The target is an HMA domain-containing protein from Campylobacterales.

Target sequence: MKKVLLSLAALVAVAGADQLVKLNVSGMTCPACVKNVKESLSEVKGVKESSVYLKEGRAEVKAAEGTKPEAMCDAIKQAGYGCKVVK

Starting antibody Fv, with heavy (H:) and light (L:) chains each numbered sequentially: VH: QVQLVQSGAEVKKPGASVKVSCKASRYSFTDYDMNWMRQAPGQGLEWMGWIDTDDGSTTYADKFQGRVTFTLDTSISTAYMELSRLRSDDTAVYYCARSGYSGGTRPSYFNIWGQGTLVTVSS VL: DVVMTQSPLSLPVTLGQPASISCRSSQSLLASNGRTRLHWYLQKPGQSPQLLIKLASNRKSGVPDRFSGSGSGTDFTLKISRVEAEDVGVYYCMQSLQSPHTFGQGTKLEIK

Structure prediction before any mutation:
């Protein structure tokens, strides 16, 4: 009799808590780069908002629970920049 | 370069089924959902539904419910669309397209499209 | 289902002149997060559709700035400030607020 609670949980729409992901972004040399990085992040499943800091070479990303930080870096790399997830 | 490559054209008789493949390359397949559209000759675009590439859950447009099935083989980064009980008015080019998002996890727009697969249904 | 209505359906344009395409939805496309879930695609002859404008006004990276999108609620416009030969094709608006996602009928742009 393991799964009655799982059945009820499956019927409820799951609202995940948002997470804040910090990224180091290399190769941003101008304000247009900031726009490109923000656009790339916005296309990632689960990304809700981002703040990109040109001078500091970093980004802060508000994302749905379960969003993989690696997907954020992959998108940034596809746009032509370096990216590492901050631990 | 990120791309979606679909299987080749097919000719089918009414009542048959067709299965179209869509292979993704150069991105993490399970990170983005996959949509299916079709376009009858000389006509506009019609959304058929989407599949969550991470958990396999599906949403079908009501018009296709009961006839269409979306499946995945994540080991080869491939999505499939199977349409059964084909009719002549199912003759169309079928497209897969990767979702983009707009501040959440629900698919929004389609930023990468496959090249299309012509399915011809004739007696 | 949300009905998307485009006008005109056929749009002959002289090279170098502006073009404007209207798209109207049967209900508001404004999502609860403040985003408008209206998108524009171009299908060039013999090609797959390609995204031009997302979220009513945001150009996809690489799309020329002669393309612009505007509008809110139920009334949307795609403008091309100076039509070039490469702009020939069928333009579609699409809503992604509700399932099923629905497209307009398409506007065929031709050089006259």
């Amino acid at each position: 009799m393991k799964k009655v609670l799982l059945s009820l949980a499956a019927l409820v729409a799951v609202a995940g808590a948002d997470q804040l992901v910090k990224l180091n972004v290399s190769g941003m040399t101008c304000p247009a780069c900031v726009k490109n990085v923000k656009e790339s992040l916005s296309e990632v499943k689960g990304v809700k908002e981002s703040s990109v800091y040109l001078k500091e070479g970093r980004a802060e990303v508000k994302a749905a629970e379960g969003t993989k930080p690696e997907a954020m870096c992959d998108a940034i790399k596809q746009a032509g920049y370096g990216c590492k997830v901050v631990k | 370069q990120v791309q979606l490559v679909q299987s080749g054209a097919e000719v089918k008789k009414p009542g048959a089924s067709v299965k179209v493949s869509c292979k993704a390359s150069r991105y993490s397949f399970t990170d983005y959902d996959m949509n299916w559209m079709r376009q009858a000759p000389g006509q506009g675009l019609e959304w058929m539904g989407w599949i969550d590439t991470d958990d396999g859950s599906t949403t079908y447009a009501d018009k296709f419910q009961g006839r269409v099935t979306f499946t995945l083989d994540t080991s080869i980064s491939t999505a499939y669309m199977e349409l059964s009980r084909l009719r002549s008015d199912d003759t169309a080019v079928y497209y897969c397209a990767r979702s983009g998002y707009s501040g959440g996890t629900r698919p929004s727009y389609f930023n990468i499209w496959g090249q299309g697969t012509l399915v011809t249904v004739s007696s | 289902d949300v009905v998307m209505t485009q006008s005109p359906l056929s749009l002959p344009v002289t090279l170098g002149q502006p073009a404007s395409i209207s798209c109207r939805s049967s209900q508001s496309l404004l999502a609860s997060n403040g985003r408008t879930r209206l998108h524009w695609y171009l299908q060039k002859p013999g090609q797959s559709p390609q995204l031009l404008i997302k979220l009513a006004s945001n150009r996809k990276s690489g799309v020329p700035d002669r393309f612009s999108g505007s509008g809110s609620g139920t009334d949307f416009t795609l403008k091309i400030s100076r039509v070039e030969a490469e702009d020939v094709g069928v333009y579609y608006c699409m809503q992604s607020l509700q399932s099923p996602h629905t497209f307009g009928q398409g506007t065929k742009l031709e050089i006259k």

All structures and outcomes described here are computed predictions, and none has been measured in an experiment.

## Trial 1

H:Ser28 in CDR-H1 only grazes target Asp74, and H:Ser102 in CDR-H3 has no consistent target contact. What happens with H:Ser28Thr and H:Ser102Asp?

Predicted affinity rises, and this variant becomes the template, the best design so far and the base for further mutations. Neither new residue changes its contacts. Elsewhere, H:Gly104 gains a backbone hydrogen bond with target Val47, while H:Asp31 stops resting against target Ala71. These shifts do not clearly explain the gain.

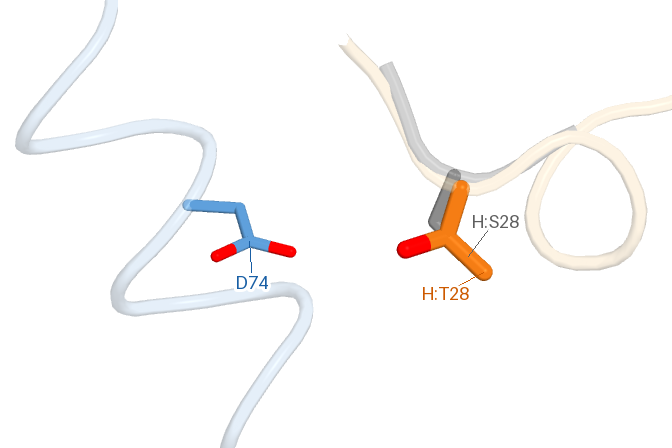
H:Ser28Thr beside target Asp74, with the old side chain gray, the new one orange and the target blue. Only one of the repeated predictions is pictured each time, with dashes for its possible hydrogen bonds; the description keeps to bonds found in a majority of the models.

## Trial 2

H:Asp33 in CDR-H1 forms a salt bridge with target Lys45, and framework residue L:Lys54 pairs with target Glu39 and Glu43. How do H:Asp33Asn and L:Lys54Val fare?

The modelled interaction gets much weaker. H:Asn33 only brushes Lys45, L:Val54 has no stable partner, and hydrogen bonds to target Gln78 and Val47 disappear. Losing complementary charges is the likely cause, though the two mutations' shares cannot be separated.

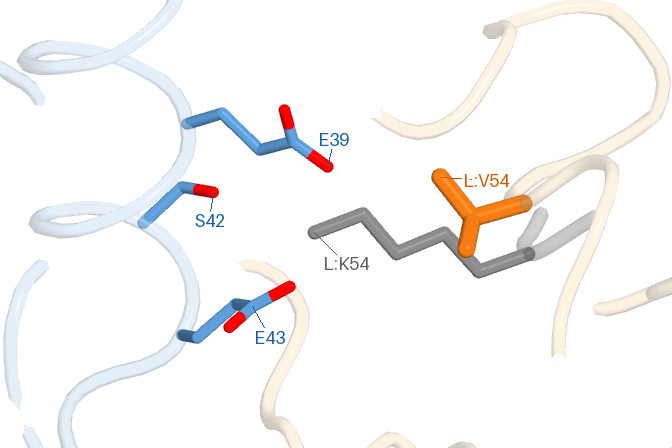
L:Lys54Val with target Glu39, Ser42 and Glu43.

## Trial 3

H:Thr28 lightly touches target Asp74, while H:Tyr101 in CDR-H3 lies against target Lys45. What follows from H:Thr28Arg and H:Tyr101Arg?

Predicted affinity falls sharply, and the antibody can no longer be placed reliably on the target. There are no new contacts to interpret, but an arginine beside Lys45 could plausibly be repelled by it.

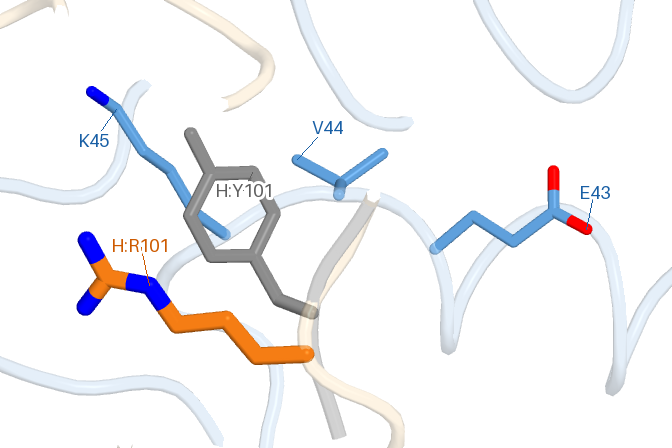
H:Tyr101Arg with target Glu43, Val44 and Lys45.

## Trial 4

H:Gly103 in CDR-H3 skims target Ser42, Val47 and Lys48, and L:Lys54 bridges to target Glu39 and Glu43. Do H:Gly103Ser and L:Lys54Tyr help or hurt?

The pair ranks far worse and yields no dependable model of the complex. Tyrosine cannot replace lysine's charge, and serine may restrict a bend that glycine allows, so either could be responsible.

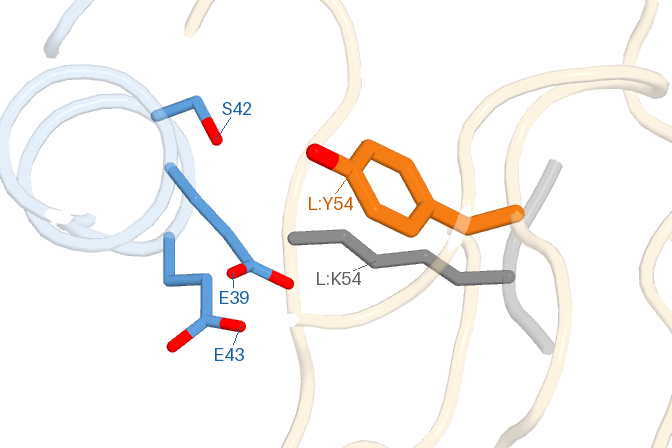
L:Lys54Tyr near target Glu39, Ser42 and Glu43.

## Trial 5

In CDR-H1, H:Asp31 forms a salt bridge with target Lys68 but sits near the likewise negative Asp74, and H:Tyr32 rests on target Val44. What do H:Asp31Tyr and H:Tyr32Met do?

Together they are predicted to strengthen binding, and both enter the template. H:Tyr31 lies across target Lys68, Glu70, Ala71 and Asp74, while H:Met32 keeps the Val44 contact. H:Thr28 now hydrogen-bonds to Asp74 and H:Tyr27 meets target Gln78, although the backbone bonds from H:Arg26 to Gln78 and H:Gly104 to target Val47 are lost. Broader packing and relief of charge repulsion probably outweigh the lost salt bridge.

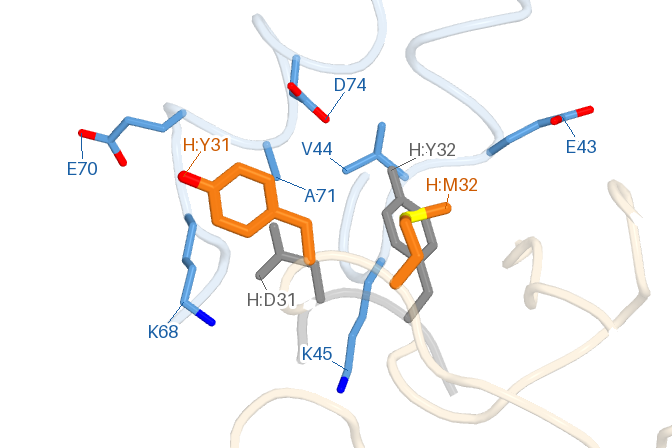
H:Asp31Tyr and H:Tyr32Met with target Val44, Lys68, Glu70, Ala71 and Asp74.

## Trial 6

H:Arg26 in CDR-H1 just reaches target Gln78, and H:Thr105 in CDR-H3 leans on target Lys45. How does the design respond to H:Arg26Gly and H:Thr105Ile?

Predicted affinity decreases. Both positions keep their contacts, which leaves the decline unexplained. Glycine might loosen CDR-H1, or isoleucine might suit the charged surroundings less well than threonine.

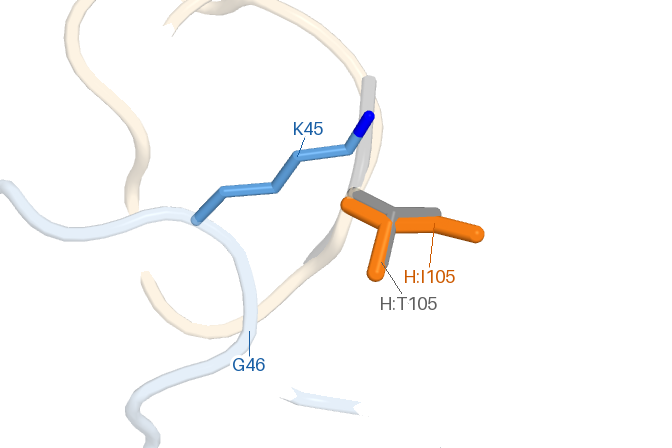
H:Thr105Ile beside target Lys45 and Gly46.

## Trial 7

H:Tyr101 shares a backbone hydrogen bond with target Glu43 and covers Glu43, Val44 and Lys45. What is the effect of H:Tyr101Asn alone?

It is predicted to weaken binding greatly, and the antibody's position becomes uncertain. The small, polar asparagine probably cannot supply the broad surface that the ring lays over this stretch of the target.

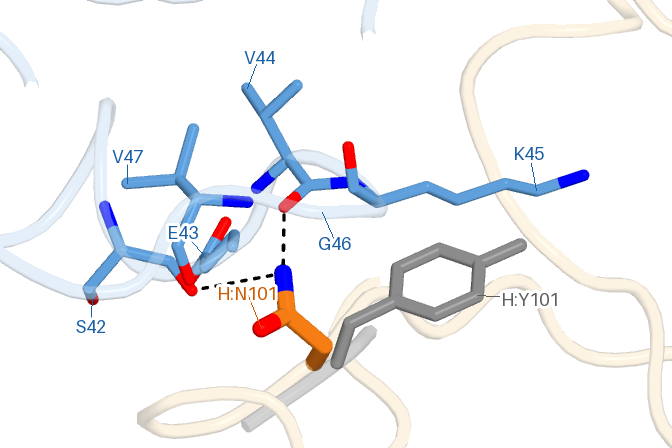
H:Tyr101Asn with target residues Ser42 through Val47.

## Trial 8

H:Met32 sits against target Val44. What comes of H:Met32Tyr, which restores the starting residue?

Predicted affinity increases, and the template takes the tyrosine. H:Tyr32 now hydrogen-bonds to target Gln78, a polar contact for which methionine is poorly suited. This suggests that the gain in trial 5 came from H:Asp31Tyr, in spite of its companion mutation.

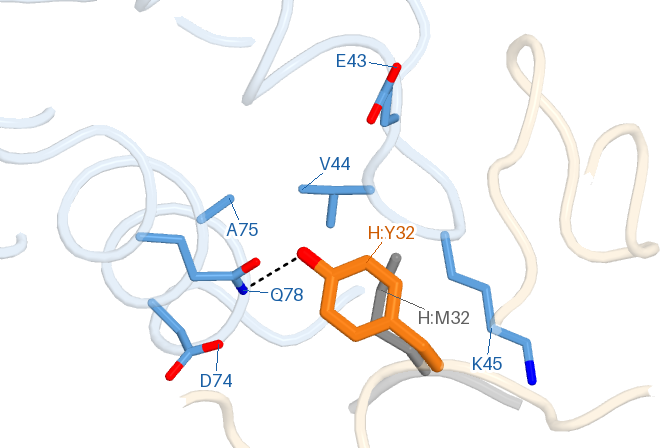
H:Met32Tyr with target Val44, Asp74, Ala75 and Gln78.

## Trial 9

H:Arg98 in CDR-H3 hydrogen-bonds to target Gln78, and L:Ser61 in CDR-L2 has a backbone hydrogen bond to target Glu39. Where do H:Arg98Asp and L:Ser61Ala leave the design?

It ranks far worse, with no trustworthy bound arrangement. The charge reversal is the likelier culprit, since aspartate is much shorter than arginine and adds negative charge facing an acidic surface. Neither mutation is tested alone, however.

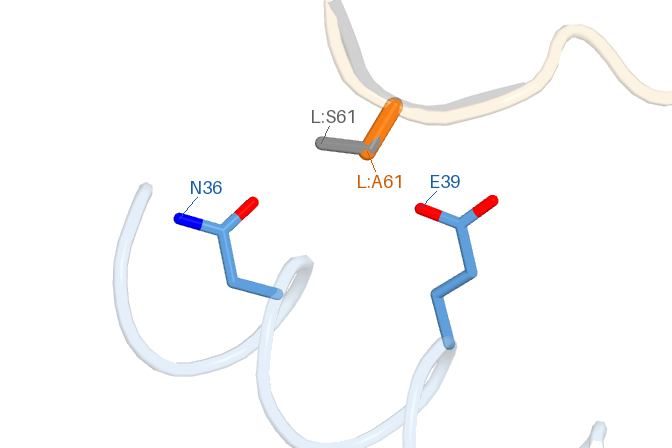
L:Ser61Ala, overlaid on the template's pose, with target Asn36 and Glu39.

## Trial 10

In CDR-H1, H:Tyr27 presses against target Gln78 and H:Tyr32 hydrogen-bonds to it. What results from H:Tyr27Thr and H:Tyr32Phe?

Predicted affinity falls steeply. H:Thr27 makes only glancing contact with target Asp74 and Gln78, as does H:Phe32 with target Glu43. The hydrogen bonds from H:Thr28 to Asp74 and H:Arg98 to Gln78 also vanish. Removing a ring and a hydroxyl together appears to unsettle contacts that support one another.

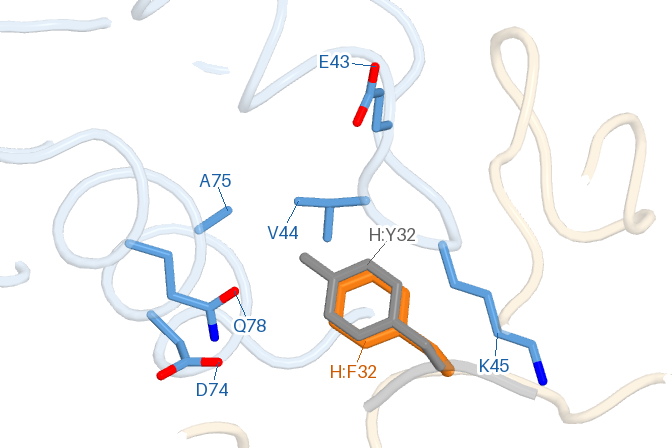
H:Tyr32Phe with target Glu43, Asp74 and Gln78.

## Trial 11

Target Lys45 forms a salt bridge with H:Asp33 and lies against H:Thr105. How do H:Asp33Tyr and H:Thr105Gly compare with the template?

The modelled interaction gets weaker. Both new residues scarcely reach Lys45, and H:Asp52 in CDR-H2 loses its own salt bridge to it. This lysine seems to prefer acids around its charged tip and a side chain to rest against.

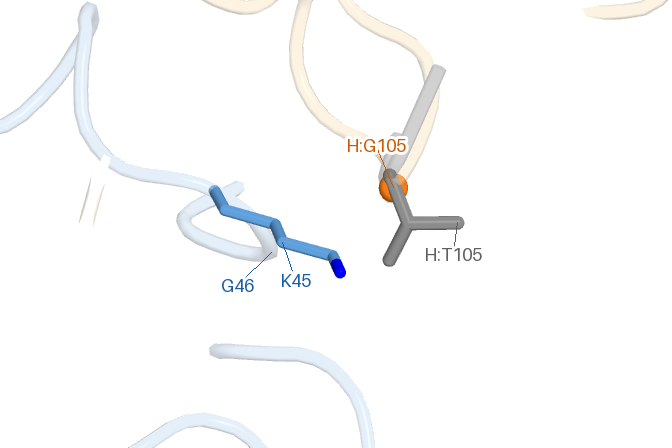
H:Thr105Gly near target Lys45 and Gly46.

## Trial 12

H:Gly103 makes faint contact with target Gly46, Val47 and Lys48. What does H:Gly103Gln change?

The variant ranks worse, even though H:Gln103 now packs against Lys48. The contacts do not account for this, but glycine's backbone freedom may be worth more to the loop than the added packing.

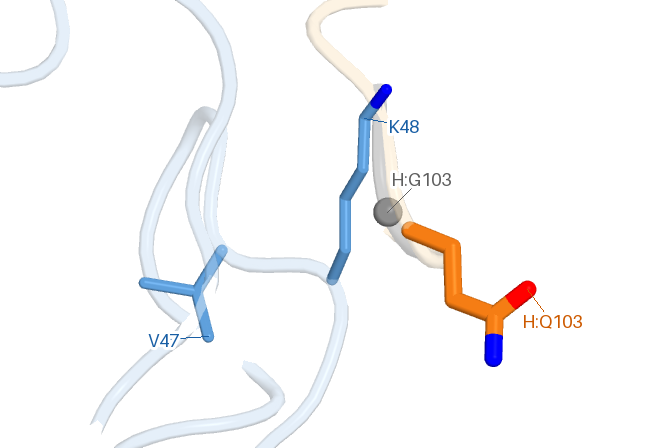
H:Gly103Gln beside target Val47 and Lys48.

## Trial 13

H:Tyr31 spans target Lys68, Glu70, Ala71 and Asp74. Which way does H:Tyr31His move the prediction?

Predicted affinity decreases markedly. H:His31 still meets Glu70 and Ala71 and hydrogen-bonds to Asp74, but no longer packs against Lys68 or Asp74. H:Tyr27 and H:Tyr32 lose their hold on target Gln78, and H:Thr28 loses its backbone bond to Asp74. The smaller, more polar ring probably seats the whole loop less well.

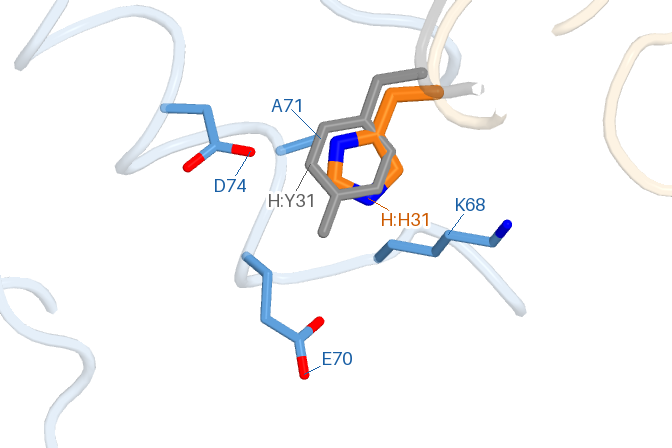
H:Tyr31His with target Lys68, Glu70, Ala71 and Asp74.

## Trial 14

H:Tyr31 covers that same patch, while H:Tyr101 lies on target Val44 and Lys45 and bonds to the backbone of Glu43. What happens with H:Tyr31Leu and H:Tyr101Phe?

The modelled interaction becomes far weaker, and no reliable placement emerges. Branched leucine may be a poor substitute for a flat ring, or the hydroxyl of H:Tyr101 may matter. This pairing cannot distinguish the two.

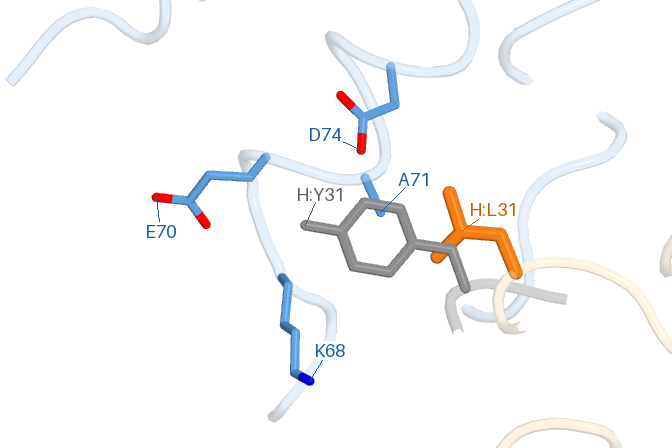
H:Tyr31Leu near target Lys68, Glu70, Ala71 and Asp74.

## Trial 15

With H:Tyr31 on target Lys68, Glu70, Ala71 and Asp74, and L:Ser61 hydrogen-bonded to target Glu39, how do H:Tyr31Phe and L:Ser61Gly fare?

The variant ranks better and becomes the template. H:Phe31 covers the same residues and L:Gly61 keeps the backbone bond, so neither hydroxyl seems necessary. The unchanged contacts reveal neither why the pair helps nor which mutation is responsible.

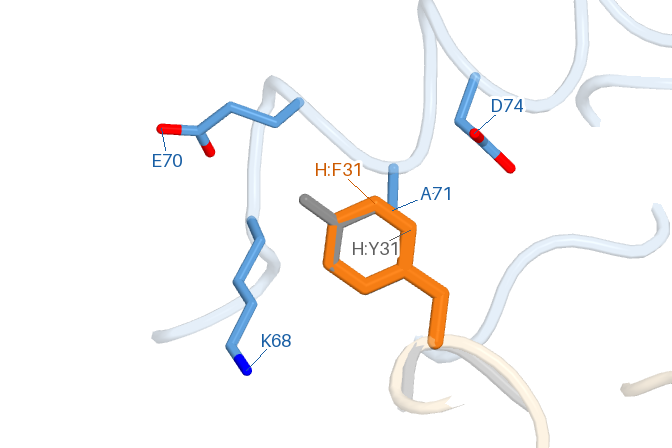
H:Tyr31Phe with target Lys68, Glu70, Ala71 and Asp74.

## Trial 16

H:Tyr27 rests on target Gln78, and H:Asn111 in CDR-H3 hydrogen-bonds to target Glu43. What follows from H:Tyr27Thr and H:Asn111Ile?

They are predicted to weaken binding substantially. H:Thr27 hydrogen-bonds to target Asp74 and Gln78, but H:Thr28 and H:Tyr32 lose their bonds to those residues. H:Ile111 touches Glu43 with a side chain that cannot hydrogen-bond. The resemblance to trial 10 suggests that H:Tyr27 helps position its neighbours, though it is never mutated alone.

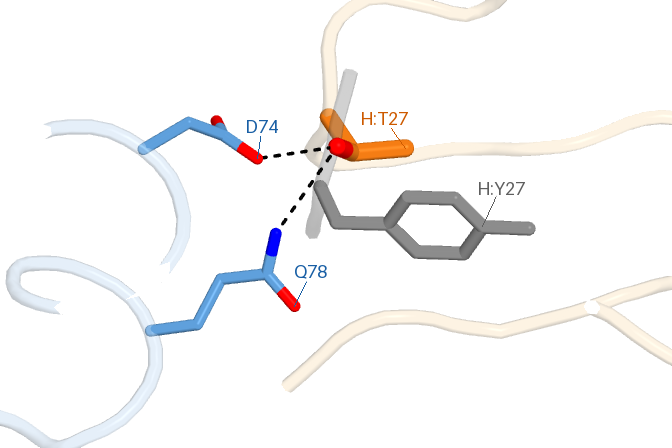
H:Tyr27Thr beside target Asp74 and Gln78.

## Trial 17

H:Tyr101 bonds to the backbone of target Glu43 and lies over Val44 and Lys45. What does H:Tyr101Arg do by itself?

Predicted affinity falls a long way. H:Arg101 still contacts Lys45 but brings a like charge close to it. H:Thr30 gains a backbone bond to Lys45, and H:Tyr32 and H:Arg98 engage Glu43. Meanwhile, H:Asp54 loses its salt bridge to target Lys68, H:Gly104 its backbone bond to target Gly46, and H:Thr105 its packing against Lys45. Repulsion and loss of the ring probably shift the interface into a poorer fit.

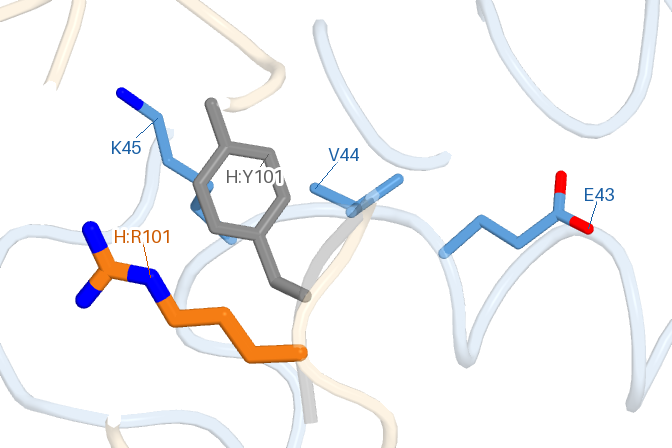
H:Tyr101Arg near target Glu43, Val44 and Lys45.

## Trial 18

H:Tyr101 engages target Glu43, Val44 and Lys45, and H:Tyr109, also in CDR-H3, leans on Glu43. How do H:Tyr101Ile and H:Tyr109Phe rank?

They rank far worse, and the complex cannot be modelled with confidence. Given trials 7 and 17, losing H:Tyr101 is the likelier cause, although a role for the hydroxyl of H:Tyr109 remains possible.

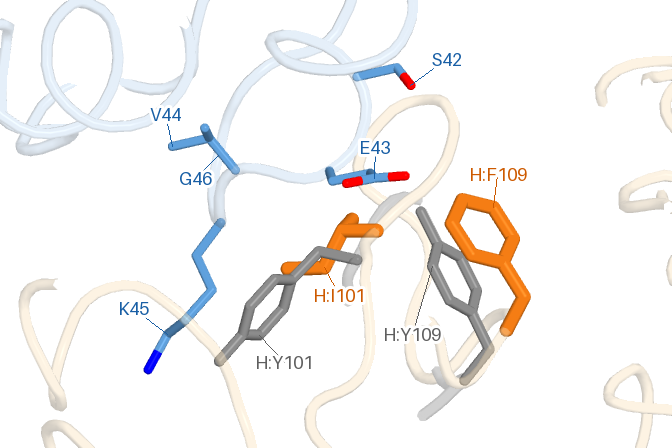
H:Tyr101Ile and H:Tyr109Phe with target residues Ser42 through Gly46.

## What the predictions favor

The best design overall comes from trial 15 and ranks far better than the start, with a confidently predicted interface. It carries H:Ser28Thr, H:Asp31Phe, H:Ser102Asp and L:Ser61Gly.

Final sequence: VH: QVQLVQSGAEVKKPGASVKVSCKASRYTFTFYDMNWMRQAPGQGLEWMGWIDTDDGSTTYADKFQGRVTFTLDTSISTAYMELSRLRSDDTAVYYCARSGYDGGTRPSYFNIWGQGTLVTVSS VL: DVVMTQSPLSLPVTLGQPASISCRSSQSLLASNGRTRLHWYLQKPGQSPQLLIKLASNRKGGVPDRFSGSGSGTDFTLKISRVEAEDVGVYYCMQSLQSPHTFGQGTKLEIK

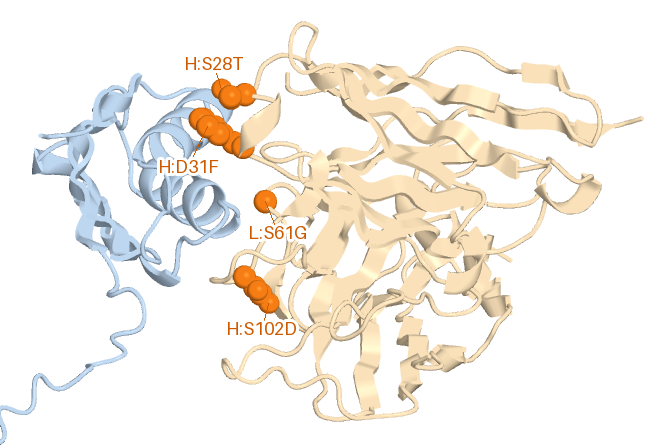
The final complex, with the target pale blue, the antibody pale orange and side chains that differ from the start as orange spheres.

Along the target's surface from Lys68 to Gln78, the predictions favor phenylalanine or tyrosine at H:31. Beside it, H:Thr28 hydrogen-bonds to Asp74 and H:Asp54 pairs with Lys68, while Gln78 receives packing from H:Tyr27 and hydrogen bonds from H:Tyr32 and H:Arg98.

At the target's Val44 to Gly46 loop, they favor tyrosine at H:101, the acids H:Asp33 and H:Asp52 around Lys45, and H:Thr105 alongside. Glycine is preferred at H:103, next to the backbone bond from H:Gly104 to Gly46. Target Glu39 and Glu43 are matched by positive or polar partners, with L:Lys54 reaching both and L:Lys60 and H:Asn111 engaging Glu43.

The clearest things to avoid are replacing H:Tyr101 and putting aspartate or histidine at H:31. Paired mutations also argue against removing the charges that face target Lys45, Glu39 and Glu43, or shrinking H:Tyr27. An added contact does not by itself raise predicted affinity, particularly when neighbouring residues lose theirs.